# Reviewing a helical minibinder for a DUF4166 protein

A lone arginine carries the only charge in this binding site, which otherwise consists largely of tryptophans, leucines, methionines and prolines. The target is a DUF4166 domain-containing protein from Nioella, and the sequence may represent just one domain of it. All structures and outcomes described here were predicted by a model, not measured, and real binding may differ.

Target sequence: MDPVARVAATTGLVLPPAIEALHTVDGETRFQGRCAVTRGPSWLARMALWLGGFPQAAPDLPVTLLIQPGPDGGCTWRRDFGGHVTQSRLSVSDDGRAVMERFGPVRLRMSLWMQDGRLHYGIDRMHVLGLPMPRWLTPLSETSECQTEAGDFGFDVSASLPLIGLLIRYRGRLRPD

Starting binder: SDEDMTLPEIQADLEKVMKMIFKLDRESDAMDEEGASDEEKAEMLRKQKATLARFMTLKLLYAKN

The 65-residue binder met the site with two helices. The first ran from the target's helix bearing Trp43 and Leu51 to its Pro105 and that arginine, Arg102. The second lay along the target's Leu129, Trp136 and Ile164. Each variant made one replacement in the reference, the best design so far, and was compared with it.

## Lys59→Phe

Lys59→Phe, when compared with the reference, produced much looser predicted binding. On the binder's second helix, the lysine had rested against the target's Trp136, Leu137 and Ile164 while hydrogen bonding to the backbone of Trp136 and Pro162. Phenylalanine was modelled elsewhere, beside the target's Pro105 and Val106. Its side chain cannot donate a hydrogen bond, which may explain why it left the pocket.

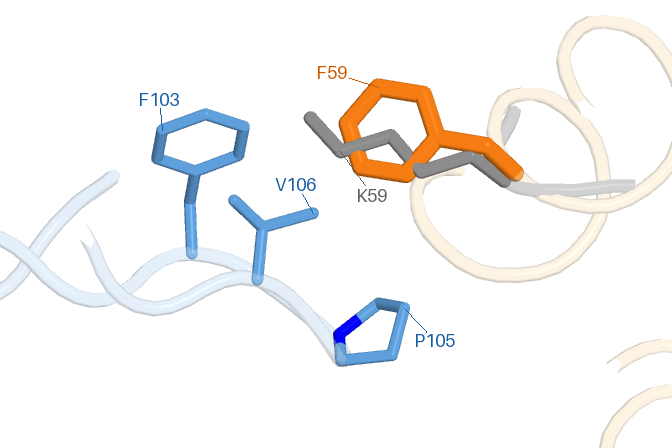
Lys59→Phe near the target's Phe103, Pro105 and Val106, with the old binder laid onto the new pose, the old side chain gray, the new one orange and target residues blue. These views use one predicted model apiece and draw its polar contacts as dashes; the text counts only contacts that most of the models share.

## Gln11→Trp

The Gln11→Trp variant was predicted to lose a great deal of affinity for the target. The glutamine, early in the first helix, had lain against the target's Trp43. With tryptophan there, the model could not place the binder reliably. A second large indole may have been difficult to fit beside the target's own.

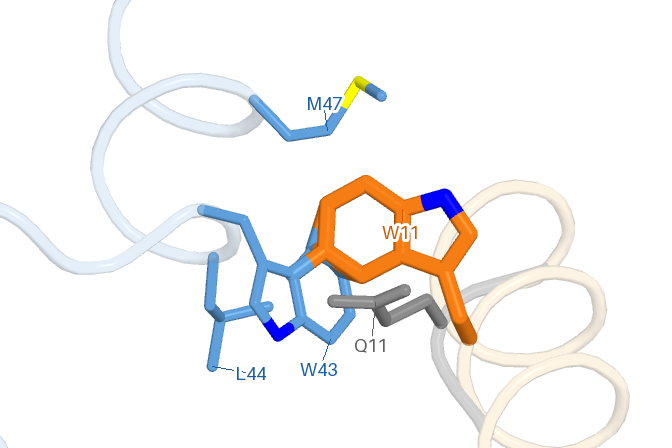
Gln11→Trp with the target's Trp43, Leu44 and Met47.

## Leu24→Val

Against the target, Leu24→Val made for an essentially unchanged binder in the prediction. Both side chains reached the target's Leu129 from the first helix, so the shorter one apparently sufficed. Some contacts shifted elsewhere with no net effect: the binder's Lys19 moved from Trp50 to Leu51, and its Lys59 lost the hydrogen bond to Trp136 while gaining contact with Leu44. The replacement was not kept.

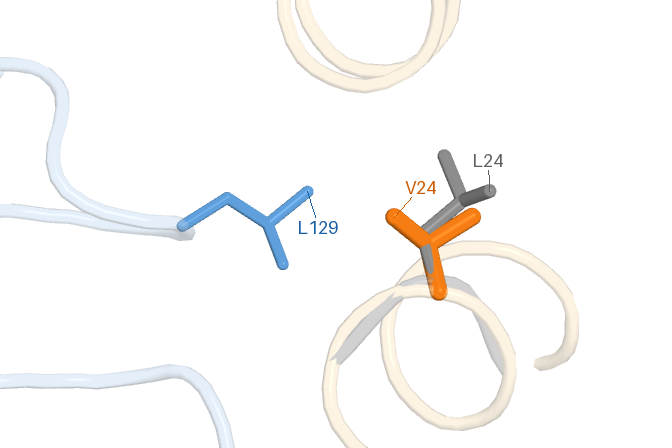
Leu24→Val beside the target's Leu129.

## Gln11→Glu

The model suggested that Gln11→Glu left affinity far lower than before. Glutamate still touched the target's Trp43, although more distant contacts disappeared, including that of the binder's Ala63 with Leu163. Since the two side chains are nearly the same shape, a negative charge beside the indole was a plausible liability. The contacts alone did not explain so large a loss.

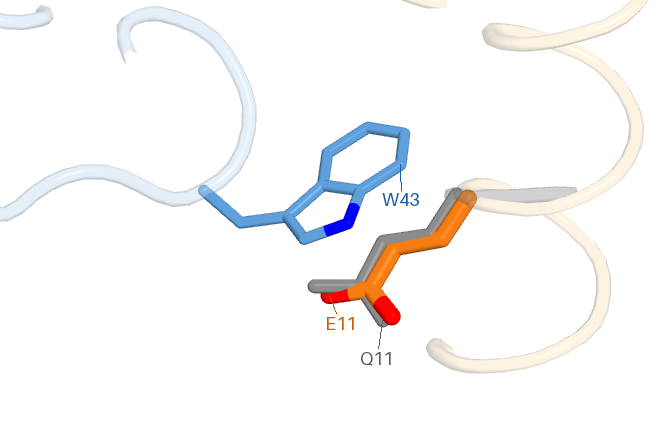
Gln11→Glu beside the target's Trp43.

## Asp25→Asn

All told, the Asp25→Asn variant was expected to bind the target much more weakly. This first-helix aspartate had formed a salt bridge with the target's Arg102 and touched Pro105. The asparagine variant yielded no dependable binding arrangement. Asparagine preserves the size but removes the charge, which pointed to the salt bridge as an anchor.

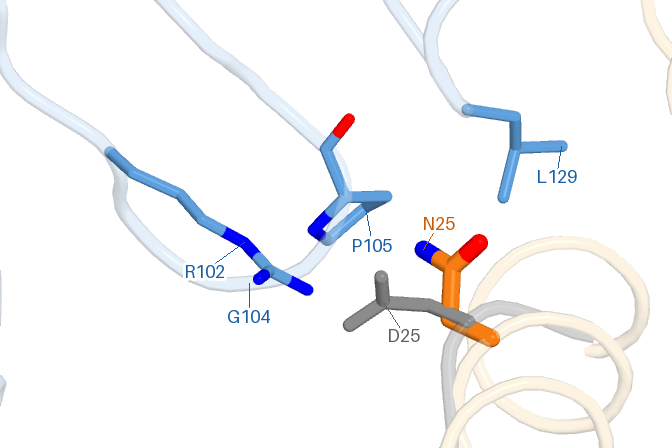
Asp25→Asn, laid onto the reference pose, with the target's Arg102, Gly104, Pro105 and Leu129.

## Phe22→Tyr

Relative to the reference, Phe22→Tyr produced far looser binding in the model. The phenylalanine had reached from the first helix to the target's Leu51 and Pro105, whereas the tyrosine variant's position on the target was uncertain. The added hydroxyl may have lacked both room and a polar partner in this nonpolar spot.

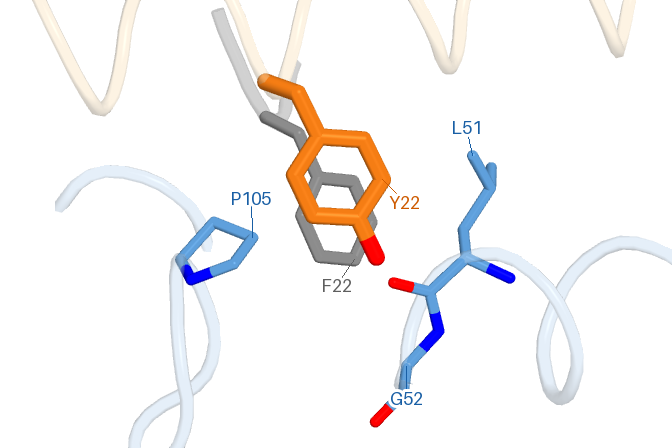
Phe22→Tyr, laid onto the reference pose, with the target's Leu51, Gly52 and Pro105.

## Phe55→Tyr

The Phe55→Tyr variant was computed to lose much of its affinity. Phe55, on the second helix, had only grazed the target's Leu137, yet the replacement left the model without a trustworthy complex. That faint contact did not account for the result. The hydroxyl may have been buried unfavorably, at the interface or between the binder's own helices.

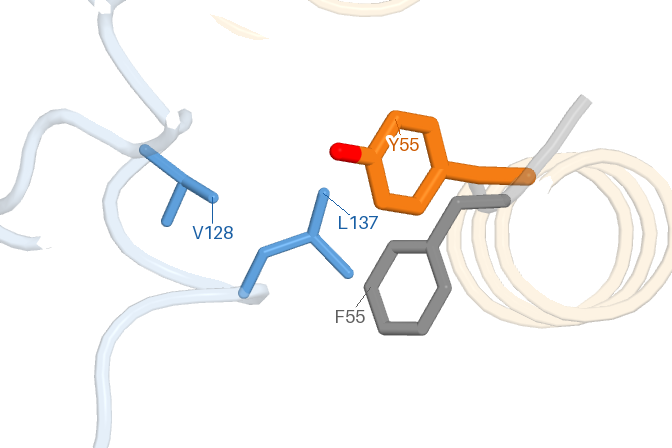
Phe55→Tyr with the target's Val128 and Leu137.

## Met56→Tyr

Met56→Tyr made for a worse predicted binder against the target. From the second helix, methionine had touched the target's Met133, Trp136 and Leu137. Tyrosine exchanged Met133 for Pro134 and added a hydrogen bond to Trp136, but the binder's Lys59 lost its bonds to the backbone of both Trp136 and Pro162. The rigid ring probably cost more by disturbing its neighbor than it gained for itself.

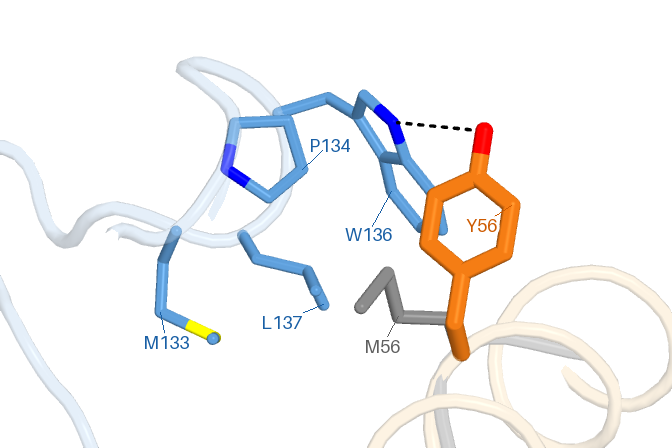
Met56→Tyr with the target's Met133, Pro134, Trp136 and Leu137.

## Asp29→Ile

According to the model, Asp29→Ile left affinity much lower than before. Asp29, a helical turn beyond Asp25, had also formed a salt bridge with the target's Arg102. Isoleucine cannot pair with a charge and made no lasting contact with the target. Together with Asp25→Asn, this suggested that the arginine needed both acidic partners.

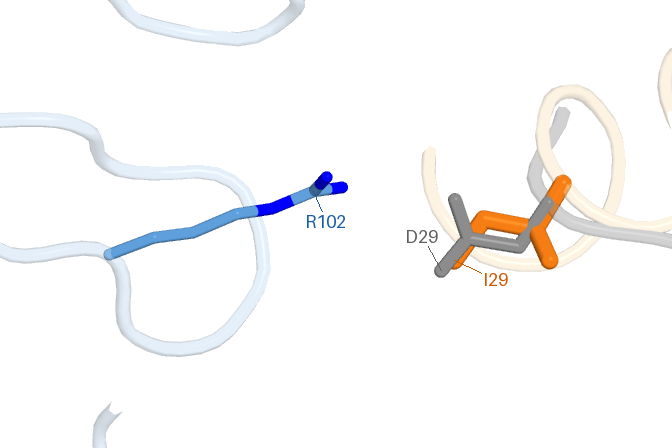
Asp29→Ile near the target's Arg102.

## Phe22→Met

Overall, the Phe22→Met variant was predicted to bind far more weakly. Where the ring had met the target's Leu51 and Pro105, methionine offered a slimmer, more flexible chain, and no convincing complex emerged. Hydrophobicity alone was apparently insufficient. Read alongside the tyrosine result, this suggested a preference for a flat, wholly nonpolar ring.

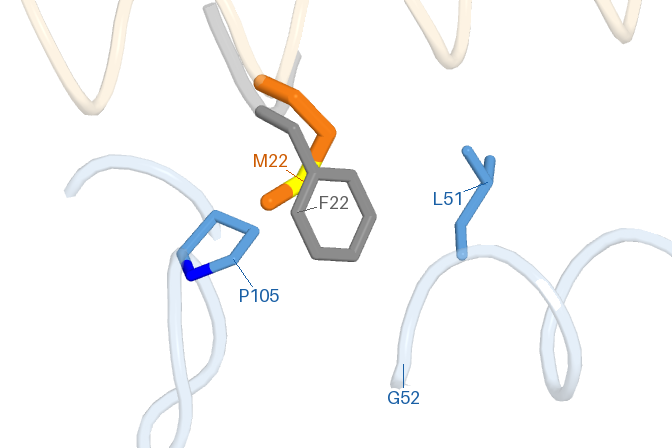
Phe22→Met, laid onto the reference pose, with the target's Leu51, Gly52 and Pro105.

## Tyr62→Glu

Compared with the reference, Tyr62→Glu gave much looser modelled binding. Near the end of the second helix, the tyrosine had hydrogen bonded to the target's Ser42 and the backbone of Trp43 while lying against Leu44 and Ile164. The glutamate variant could not be positioned with any certainty. It probably suffered both from losing the ring and from bringing a charge near those nonpolar residues.

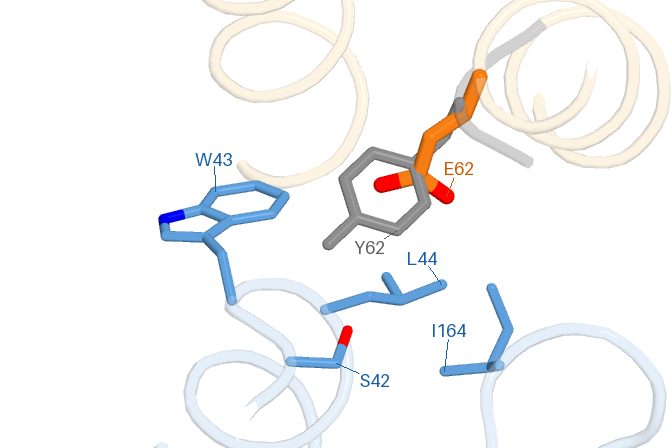
Tyr62→Glu, laid onto the reference pose, with the target's Ser42, Trp43, Leu44 and Ile164.

## Leu14→Trp

The Leu14→Trp variant was expected to lose affinity by a wide margin. Leu14 had joined Gln11 on the first helix in contacting the target's Trp43. As at position 11, tryptophan left the binding arrangement in doubt, suggesting little spare room around that target ring.

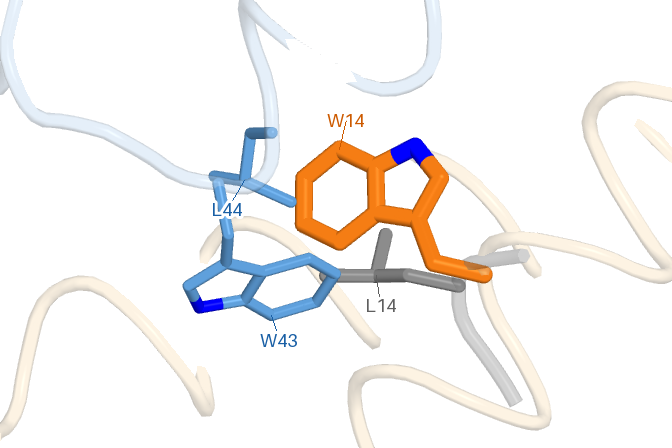
Leu14→Trp with the target's Trp43 and Leu44.

## Ile21→Val

Against the target, Ile21→Val made for a worse binder in the calculation. Both residues touched the target's Pro105 and Leu129 from the first helix. The only contact lost, between the binder's Lys19 and Trp50, had also vanished without penalty in Leu24→Val, so the contacts offered little explanation. With one carbon fewer, valine may have filled the space less snugly.

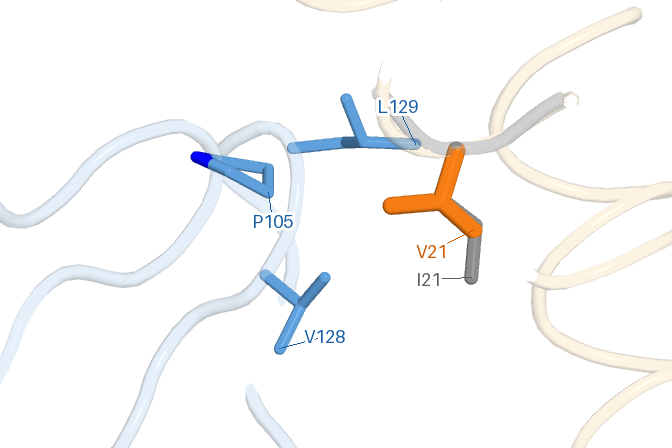
Ile21→Val with the target's Pro105, Val128 and Leu129.

## Ile21→Tyr

The model indicated that Ile21→Tyr left affinity far lower than before. Isoleucine's contacts with the target's Pro105 and Leu129 gave way to a complex too uncertain to interpret. Tyrosine was probably too large or too polar here. With valine also falling short, the space seemed closely matched to isoleucine.

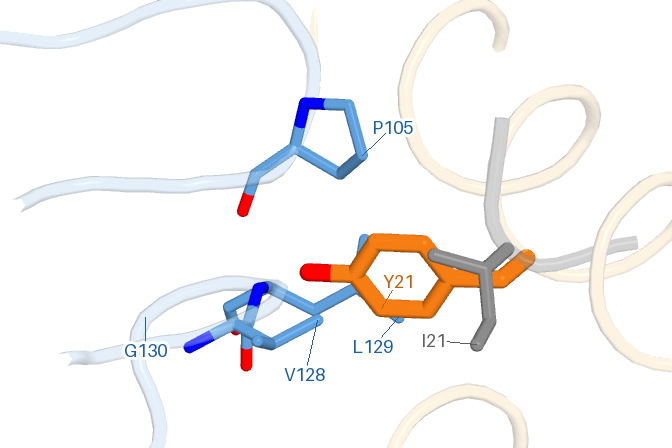
Ile21→Tyr, laid onto the reference pose, with the target's Pro105, Val128, Leu129 and Gly130.

## Gln48→Lys

All told, the Gln48→Lys variant was predicted to bind the target more strongly. On the second helix, lysine touched the target's Leu129 just as glutamine had, while the binder's Lys19 again lost Trp50. No new contact explained the gain. Lysine's longer hydrocarbon stem may have covered the leucine better while leaving its charge in water. This variant became the reference.

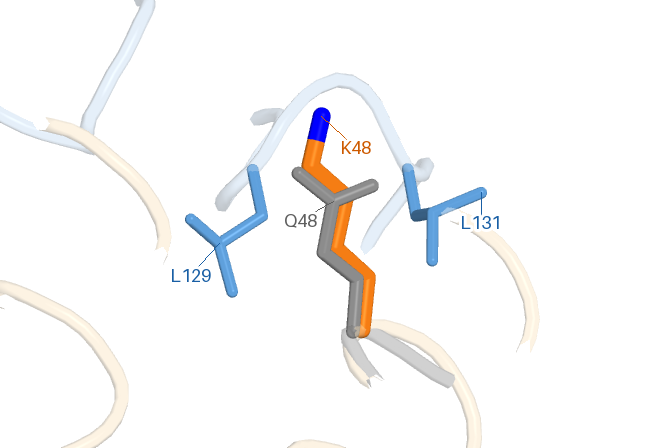
Gln48→Lys with the target's Leu129 and Leu131.

## Lys59→Tyr

Lys59→Tyr, when compared with the new reference carrying Lys48, produced tighter predicted binding. Tyrosine kept the lysine's contacts with the target's Trp136, Leu137 and Ile164 and extended to Leu44. It gave up the hydrogen bond to the Trp136 backbone but retained the one to Pro162. Elsewhere, the binder's Leu45 reached Leu131, its Tyr62 gained nonpolar contact with Trp43, and its Lys19 returned to Trp50.

The pocket apparently welcomed a ring that could also donate a hydrogen bond. The contrast with phenylalanine pointed to the hydroxyl, although that variant lacked Lys48, so the comparison was not exact. Tyr59 was kept.

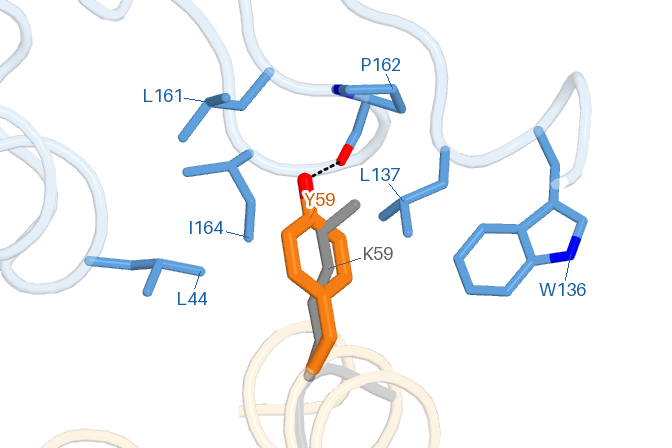
Lys59→Tyr with the target's Leu44, Trp136, Leu137, Leu161, Pro162 and Ile164.

## The final design

The best design carried Gln48→Lys/Lys59→Tyr. It was predicted to bind far better than the starting binder, and its interface was modelled with confidence.

Final binder: SDEDMTLPEIQADLEKVMKMIFKLDRESDAMDEEGASDEEKAEMLRKKKATLARFMTLYLLYAKN

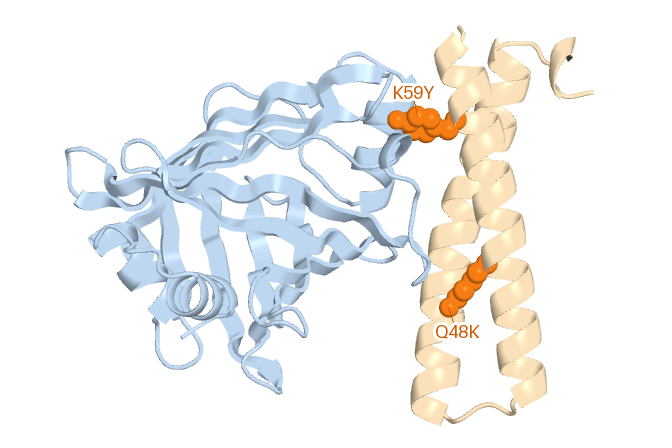
The whole final complex, with the target pale blue, the binder pale orange and the side chains that differ from the start as orange spheres.

## What this target wants

On the binder's first helix, the predictions favored aspartates at both 25 and 29 facing the target's Arg102, with Ile21 and Phe22 closely fitted around Pro105. Gln11 and Leu14 suited the target's Trp43, while position 24 accepted leucine or valine. Met18 contacted the target's Leu44, Met47, Ala48 and Leu51 but was never varied, nor was Leu52 on the second helix, which lay against the stretch from Val128 to Met133.

Elsewhere on the second helix, they favored lysine at 48, phenylalanine at 55 and flexible methionine at 56. Tyrosines suited 59 and 62, where a ring could cover Leu44 and Ile164 while a hydroxyl found a polar partner on the target.

The predictions argued against removing either charge facing Arg102, placing tryptophan at 11 or 14, or introducing glutamate at 11 or 62. They also disfavored valine at 21, methionine at 22, phenylalanine at 59, and tyrosine at 21, 22, 55 or 56. Despite the largely hydrophobic surface, extra bulk was favored only where it fitted and preserved a hydrogen bond to the target's backbone.